Client: The target is an anti-sigma factor antagonist from Shewanella: MKFELKVAQHASVVTLPIRMFMAHTPTYRAALVDYIDRGHTRLVIDMQHLEYIDSSGLSVLISARNQALNYQGNIVLLSPTPAVRSLIELTRLHHIFEIFETEKLALEFLRHSSIVEESDFDKRVIADLAS

The starting design is a 77-residue minibinder: SPVDYLKFMMEQLAAQIAEEYKNGVIKSAEEAIEEFKTFGKDLIKAYNHKYGLSEEEIKEMEEIVEKIGEKLEKKLN

Predicted starting complex, target first:
């Protein structure tokens, strides 16, 4: 299973299919994690075509974000449909994910955040060692 | 609170899995429980990254996921 992938200068855009349900969640998770492991660590998840997603499908996005963060990258969401946006808000995932209505703004956000937002854990570890 | 958000989300996922298993959409209870546990671990990690959770909050979240998962497992078996 491969998602549509478009590479930009500082990020990549993954376009989600119309449906993401439990039956395909392991396959979709593996595909996104593989993209991230191969270097696409800053992703825009284009949701403009996604009409049907369940809680298991949402878990794919959380897993991908966690994996991207392991590489000091990030995942942002683009153009969720009204139904999908309502589910994201109901599950409170809009507190975790940045959501954009245009690809330009999503790419700008990822360009700005990828260099500046190093983990505070790394800074604390360095400080402890310097004592 | 992030603990309350996690609890709500995991309860919703458990309810969805139970319904989809009852309706035959989900065929493997074992795979569904594994996905539930993976989601719980990933969600705790995401909230920890976003909010900087204390060890106490993480332990509380882990206990919540375990309790809801055990209840779900009984429903599927």
């Amino acid at each position: 299973m491969k998602f549509e992938l478009k590479v930009a200068q500082h990020a990549s855009v993954v376009t989600l299919p119309i449906r993401m349900f439990m039956a395909h969640t392991p396959t979709y998770r593996a595909a996104l994690v593989d993209y991230i492991d191969r270097g696409h660590t800053r992703l825009v998840i284009d949701m403009q075509h996604l009409e049907y997603i369940d809680s298991s499908g949402l878990s794919v996005l959380i897993s991908a974000r966690n994996q991207a963060l392991n590489y000091q990258g990030n995942i942002v969401l683009l153009s969720p449909t009204p139904a999908v946006r309502s589910l994201i808000e109901l599950t409170r995932l809009h507190h975790i994910f940045e959501i954009f209505e245009t690809e330009k703004l999503a790419l700008e956000f990822l360009r700005h955040s990828s260099i500046v937002e190093e983990s505070d854990f790394d800074k604390r570890v360095i400080a402890d060692l310097a004592s | 609170s992030p603990v309350d958000y996690l609890k709500f989300m995991m309860e919703q996922l458990a309810a969805q899995i139970a319904e989809e298993y009852k309706n035959g959409v989900i065929k493997s209870a074992e795979e569904a429980i594994e996905e539930f546990k993976t989601f719980g671990k990933d969600l705790i990690k995401a909230y920890n990254h976003k909010y900087g959770l204390s060890e106490e909050e993480i332990k509380e979240m882990e206990e919540i996921v375990e309790k809801i998962g055990e209840k779900l497992e009984k429903k599927l078996n």

Where do they meet?

Consultant: The binder's first two helices face a mostly helical site. The target offers nonpolar M22, I62, L90, L93 and I96, polar S55, S63 and N66, and charged R29, D54 and R92. All structures and outcomes here are computed predictions about that interface, not measurements.

Client: What happens with E35D and A46M?

Consultant: Computed binding goes down sharply. In binder helix 2, E35 lies against target M22 and forms a salt bridge with R29, while A46 meets target I96. Aspartate may be too short or methionine too bulky, but the candidate has no reliable placement to inspect.

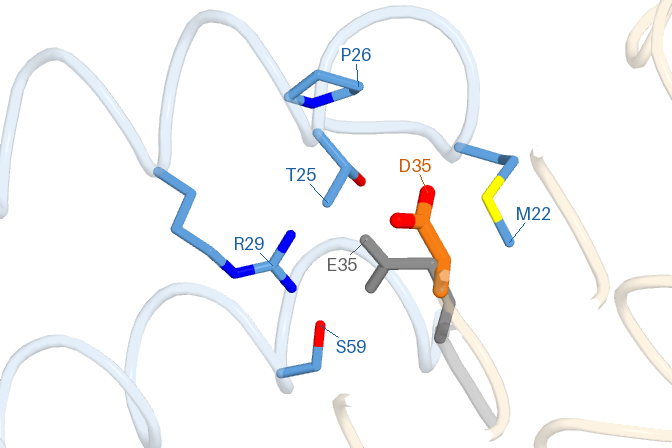
E35D near target M22 and R29, with the old side chain gray, the new one orange and target residues blue. Each close-up shows one of several predicted models, with close polar atoms joined by dashes; the text counts only contacts that most of the models share.

Client: And D42Y with H49Y?

Consultant: The predicted effect is strongly negative. In helix 2, D42 hydrogen-bonds to target S63, and H49 to target R65. Large tyrosines might disrupt these polar pairings, though the resulting pose is uncertain.

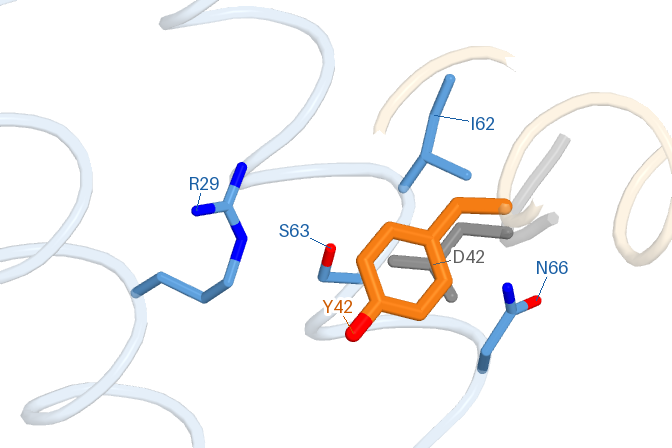
D42Y beside target S63 and N66.

Client: How about T38E and L43K?

Consultant: Computed binding goes far down, with no dependable pose. In helix 2, T38 grazes target R29, and L43 skirts target I62, L93 and I96. A charge near that nonpolar patch could be costly, but the substitutions aren't separated.

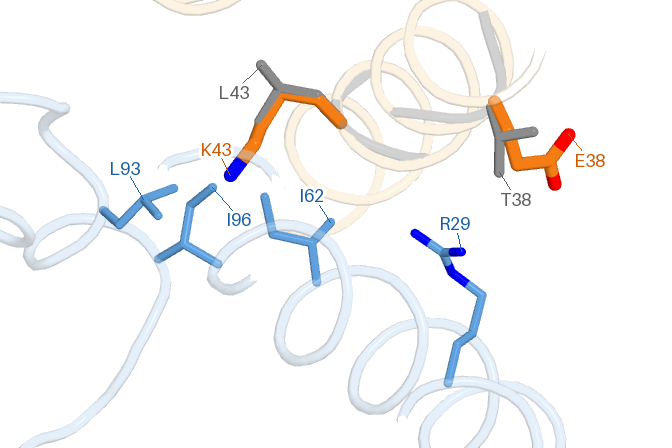
L43K and T38E overlaid on the earlier pose, with target R29, I62, L93 and I96.

Client: What do V3I and F39R do?

Consultant: Their predicted effect is heavily negative. V3, in helix 1, has no lasting target contact, whereas F39, in helix 2, rests on target S59 and I62. Trading that ring for a charge is the likelier cause, although the new arrangement is unresolved.

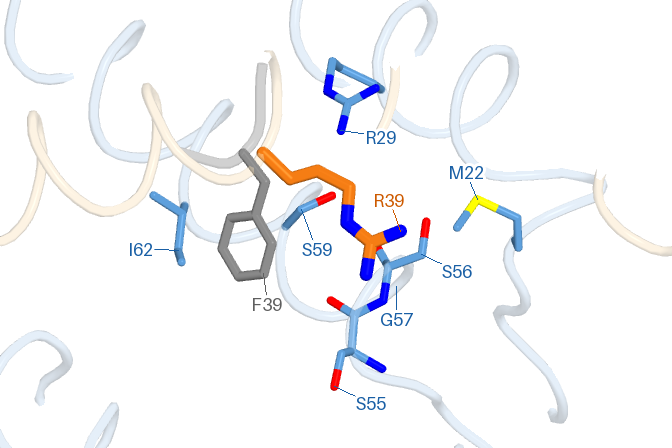
F39R overlaid on the earlier pose, near target S59 and I62.

Client: And F39L with A46E?

Consultant: Computed binding again goes down steeply, without a trustworthy pose. Leucine offers target I62 less surface, and glutamate brings charge toward target I96. Either could be responsible.

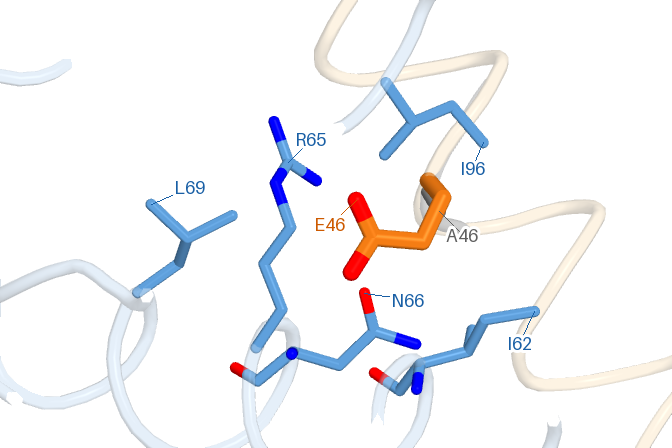
A46E overlaid on the earlier pose, near target I62 and I96.

Client: What about E20H?

Consultant: The predicted effect is neutral. E20, in helix 1, sits near the like-charged target D54, which histidine only brushes. Any relief may be offset as binder M9 loses target L93 and binder E35 loses target M22.

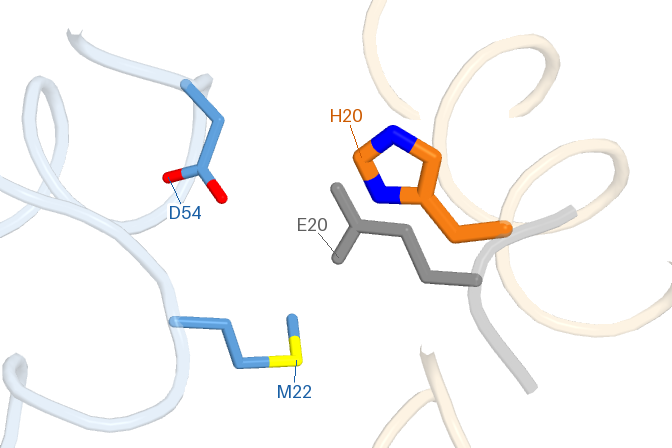
E20H with target M22 and D54.

Client: And E20M with D42A?

Consultant: Computed binding goes down, and the placement is doubtful. Methionine removes the charge near target D54, but alanine cannot keep the side-chain hydrogen bond to target S63, which may matter more.

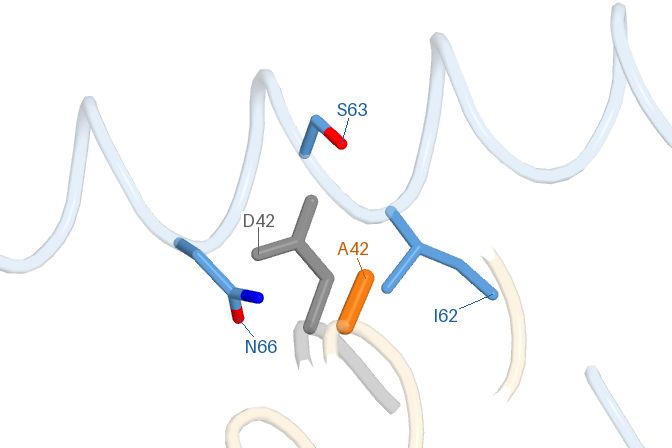
D42A with target I62, S63 and N66.

Client: What does F8E do?

Consultant: Computed binding holds about level. In helix 1, the ring on target L90 gives way to a salt bridge with target R92, while binder Q12 takes over at L90. It looks like an even trade, and the starting design remains the running best.

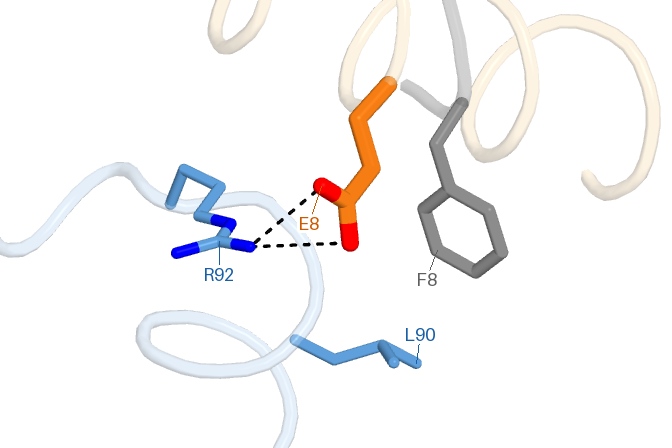
F8E with target L90 and R92.

Client: How do M9S and K45E fare?

Consultant: The predicted effect is strongly positive, making this the running best. In helix 1, M9 lay against target T91 and L93; the small serine instead hydrogen-bonds to T91's backbone. In helix 2, K45 grazed target N66, and glutamate settles against it. Binder E20 also gains hydrogen bonds to target S55, and binder Q12 reaches target L90, though binder E35 loses its salt bridge. The binder may sit more snugly, but neither substitution can take sole credit.

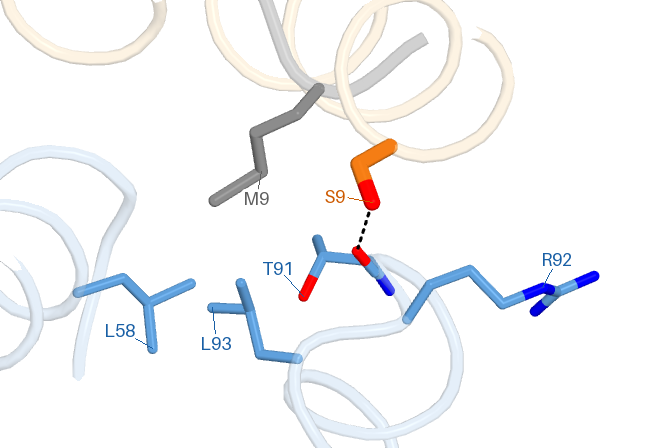
M9S with target T91, R92 and L93.

Client: What about Y47F and K50A?

Consultant: Computed binding goes down a long way. In helix 2, phenylalanine keeps tyrosine's contact with target I96, while alanine gives up lysine's light touch on target H95 and I96. The missing hydroxyl or amine may matter, but these contacts don't explain so large a drop.

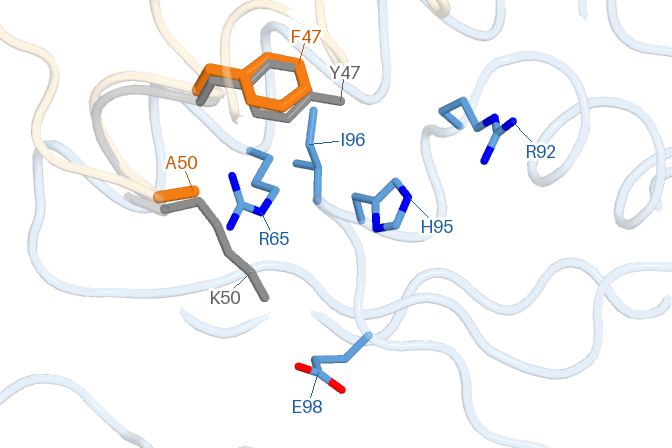
Y47F and K50A near target H95 and I96.

Client: And M61A?

Consultant: The predicted effect is negligible. Neither side chain at this helix 3 position steadily touches the target. Binder Q12 and L13 gain contact with target T91, and binder F39 with target S55, to no net benefit.

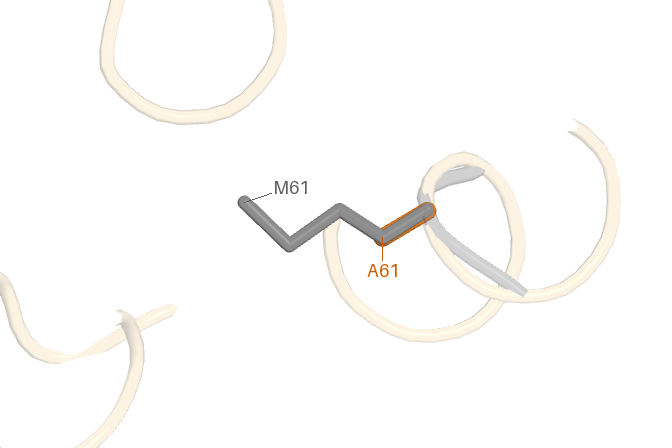
M61A, with no target residue close enough to draw.

Client: What does Y5E do?

Consultant: Computed binding goes up, and this becomes the running best. In helix 1, tyrosine leaned on target H95; glutamate hydrogen-bonds to it. Binder D42 also gains a salt bridge with target R29. An acid plausibly suits the surroundings of H95, with the target's positive R92 nearby.

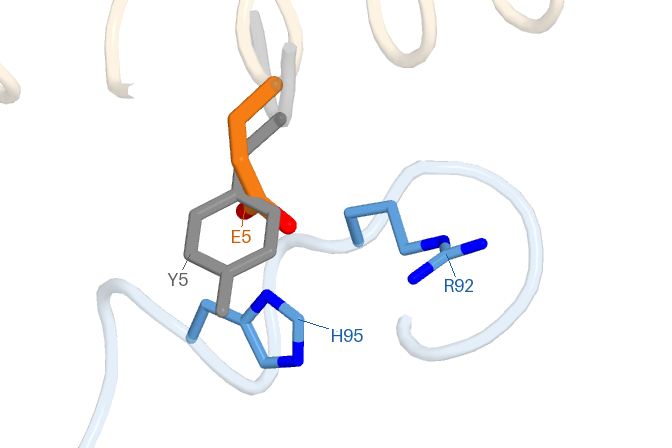
Y5E with target R92 and H95.

Client: And V25I with H49R?

Consultant: The predicted effect is negative. In the binder's loop, isoleucine touches target D54 as valine did. Arginine keeps histidine's contact with target L69 and hydrogen bond to N70, but leaves N66. Binder A46 also loses its backbone hydrogen bond to N66, so loosening there may be the cost.

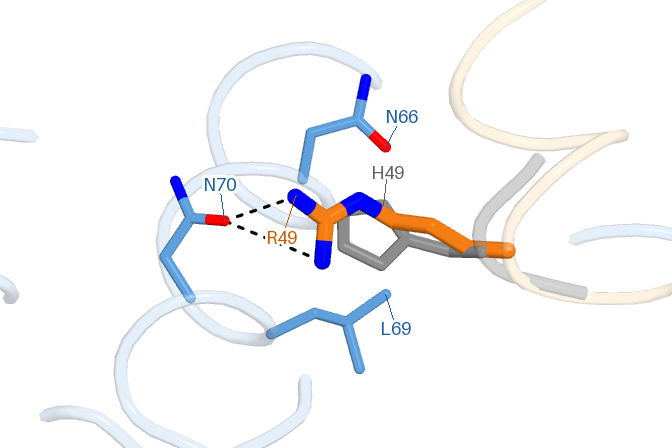
H49R with target N66, L69 and N70.

Client: What about Q12P with H49R?

Consultant: Computed binding goes down markedly. The same contacts with target N66 disappear. Proline still meets target L90 as glutamine did, but it cannot donate a backbone hydrogen bond and may distort helix 1, perhaps explaining the deeper fall.

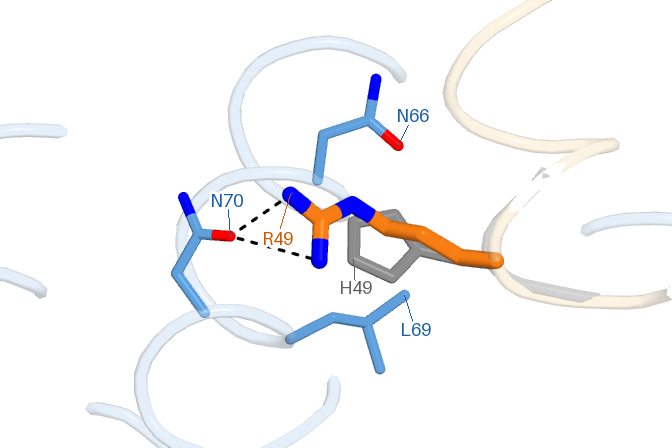
H49R beside target N66, L69 and N70.

Client: And F8E with E35H?

Consultant: Here the predicted effect is positive, and the candidate becomes the running best. Binder position 8 goes from resting on target R92 to forming a salt bridge with it, and binder S9 now touches R92 too. H35 keeps glutamate's contacts with target M22, S55 and S56, adding hydrogen bonds to S55 and the S56 backbone. These apparently outweigh the loss of binder E5's bond to target H95 and binder D42's to target R29. F8E alone was neutral, but in an earlier design, so the credit stays shared.

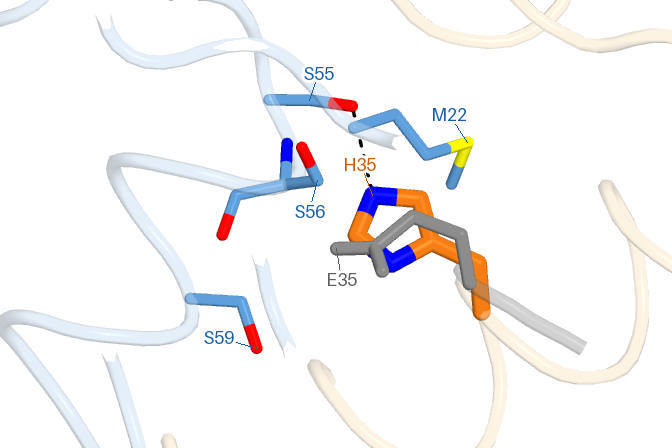
E35H with target M22, S55 and S56.

Client: How about I17V and E45Q?

Consultant: Computed binding hardly moves. In helix 1, valine brushes target S55 just as isoleucine did. Glutamine keeps glutamate's contact with target N66, suggesting that charge isn't essential there.

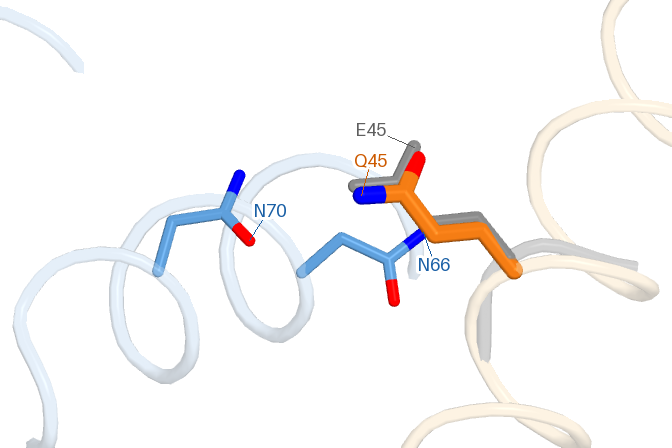
E45Q with target N66 and N70.

Client: And Q12L?

Consultant: The predicted effect is roughly nil. Glutamine meets target L90, whereas leucine meets R92, which gains contact with binder E8 and loses it with binder S9. Contacts seem merely to be reshuffled.

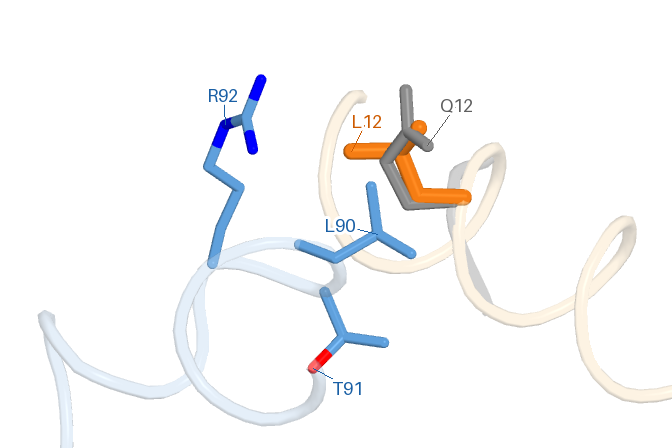
Q12L with target L90, T91 and R92.

Client: What about E31V?

Consultant: Computed binding stays about the same. In helix 2, valine sits against target M22, which glutamate only grazed. That nonpolar pairing is chemically reasonable, yet too minor, it seems, to displace the running best.

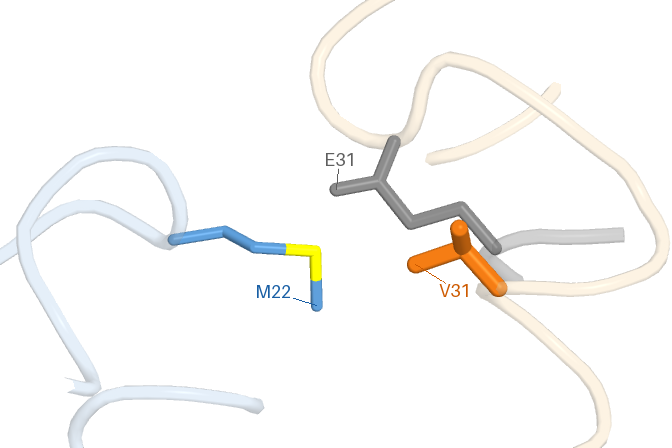
E31V with target M22.

Client: Which design is best overall?

Consultant: The one carrying Y5E, F8E, M9S, E35H and K45E. Its computed binding is far above the start's, and its interface is confidently predicted: SPVDELKESMEQLAAQIAEEYKNGVIKSAEEAIEHFKTFGKDLIEAYNHKYGLSEEEIKEMEEIVEKIGEKLEKKLN

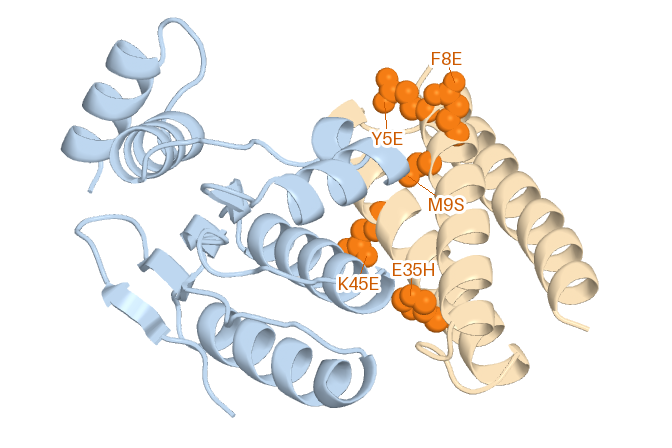
The final complex, target pale blue and binder pale orange, with side chains that differ from the start as orange spheres.

Client: What does this target want from a binder?

Consultant: On binder helix 1, the predictions favor acids at 5 and 8, near target H95 and R92, and a small hydrogen-bonding residue at 9 for the target's T91 backbone. Binder E20 and H35 supply hydrogen bonds around target S55.

On helix 2, they favor keeping the aromatic F39 against target L58, I62 and L93, and the small A46 and aromatic Y47 against target I96. Binder D42, glutamate or glutamine at 45, and H49 line target N66, while binder K50 bonds to the target's H95 backbone.

They argue against charge at binder positions 39, 43 and 46, replacing D42 or H49, removing Y47's hydroxyl together with K50's amine, and proline within helix 1. Those warnings all come from paired substitutions, so each position's share remains an inference.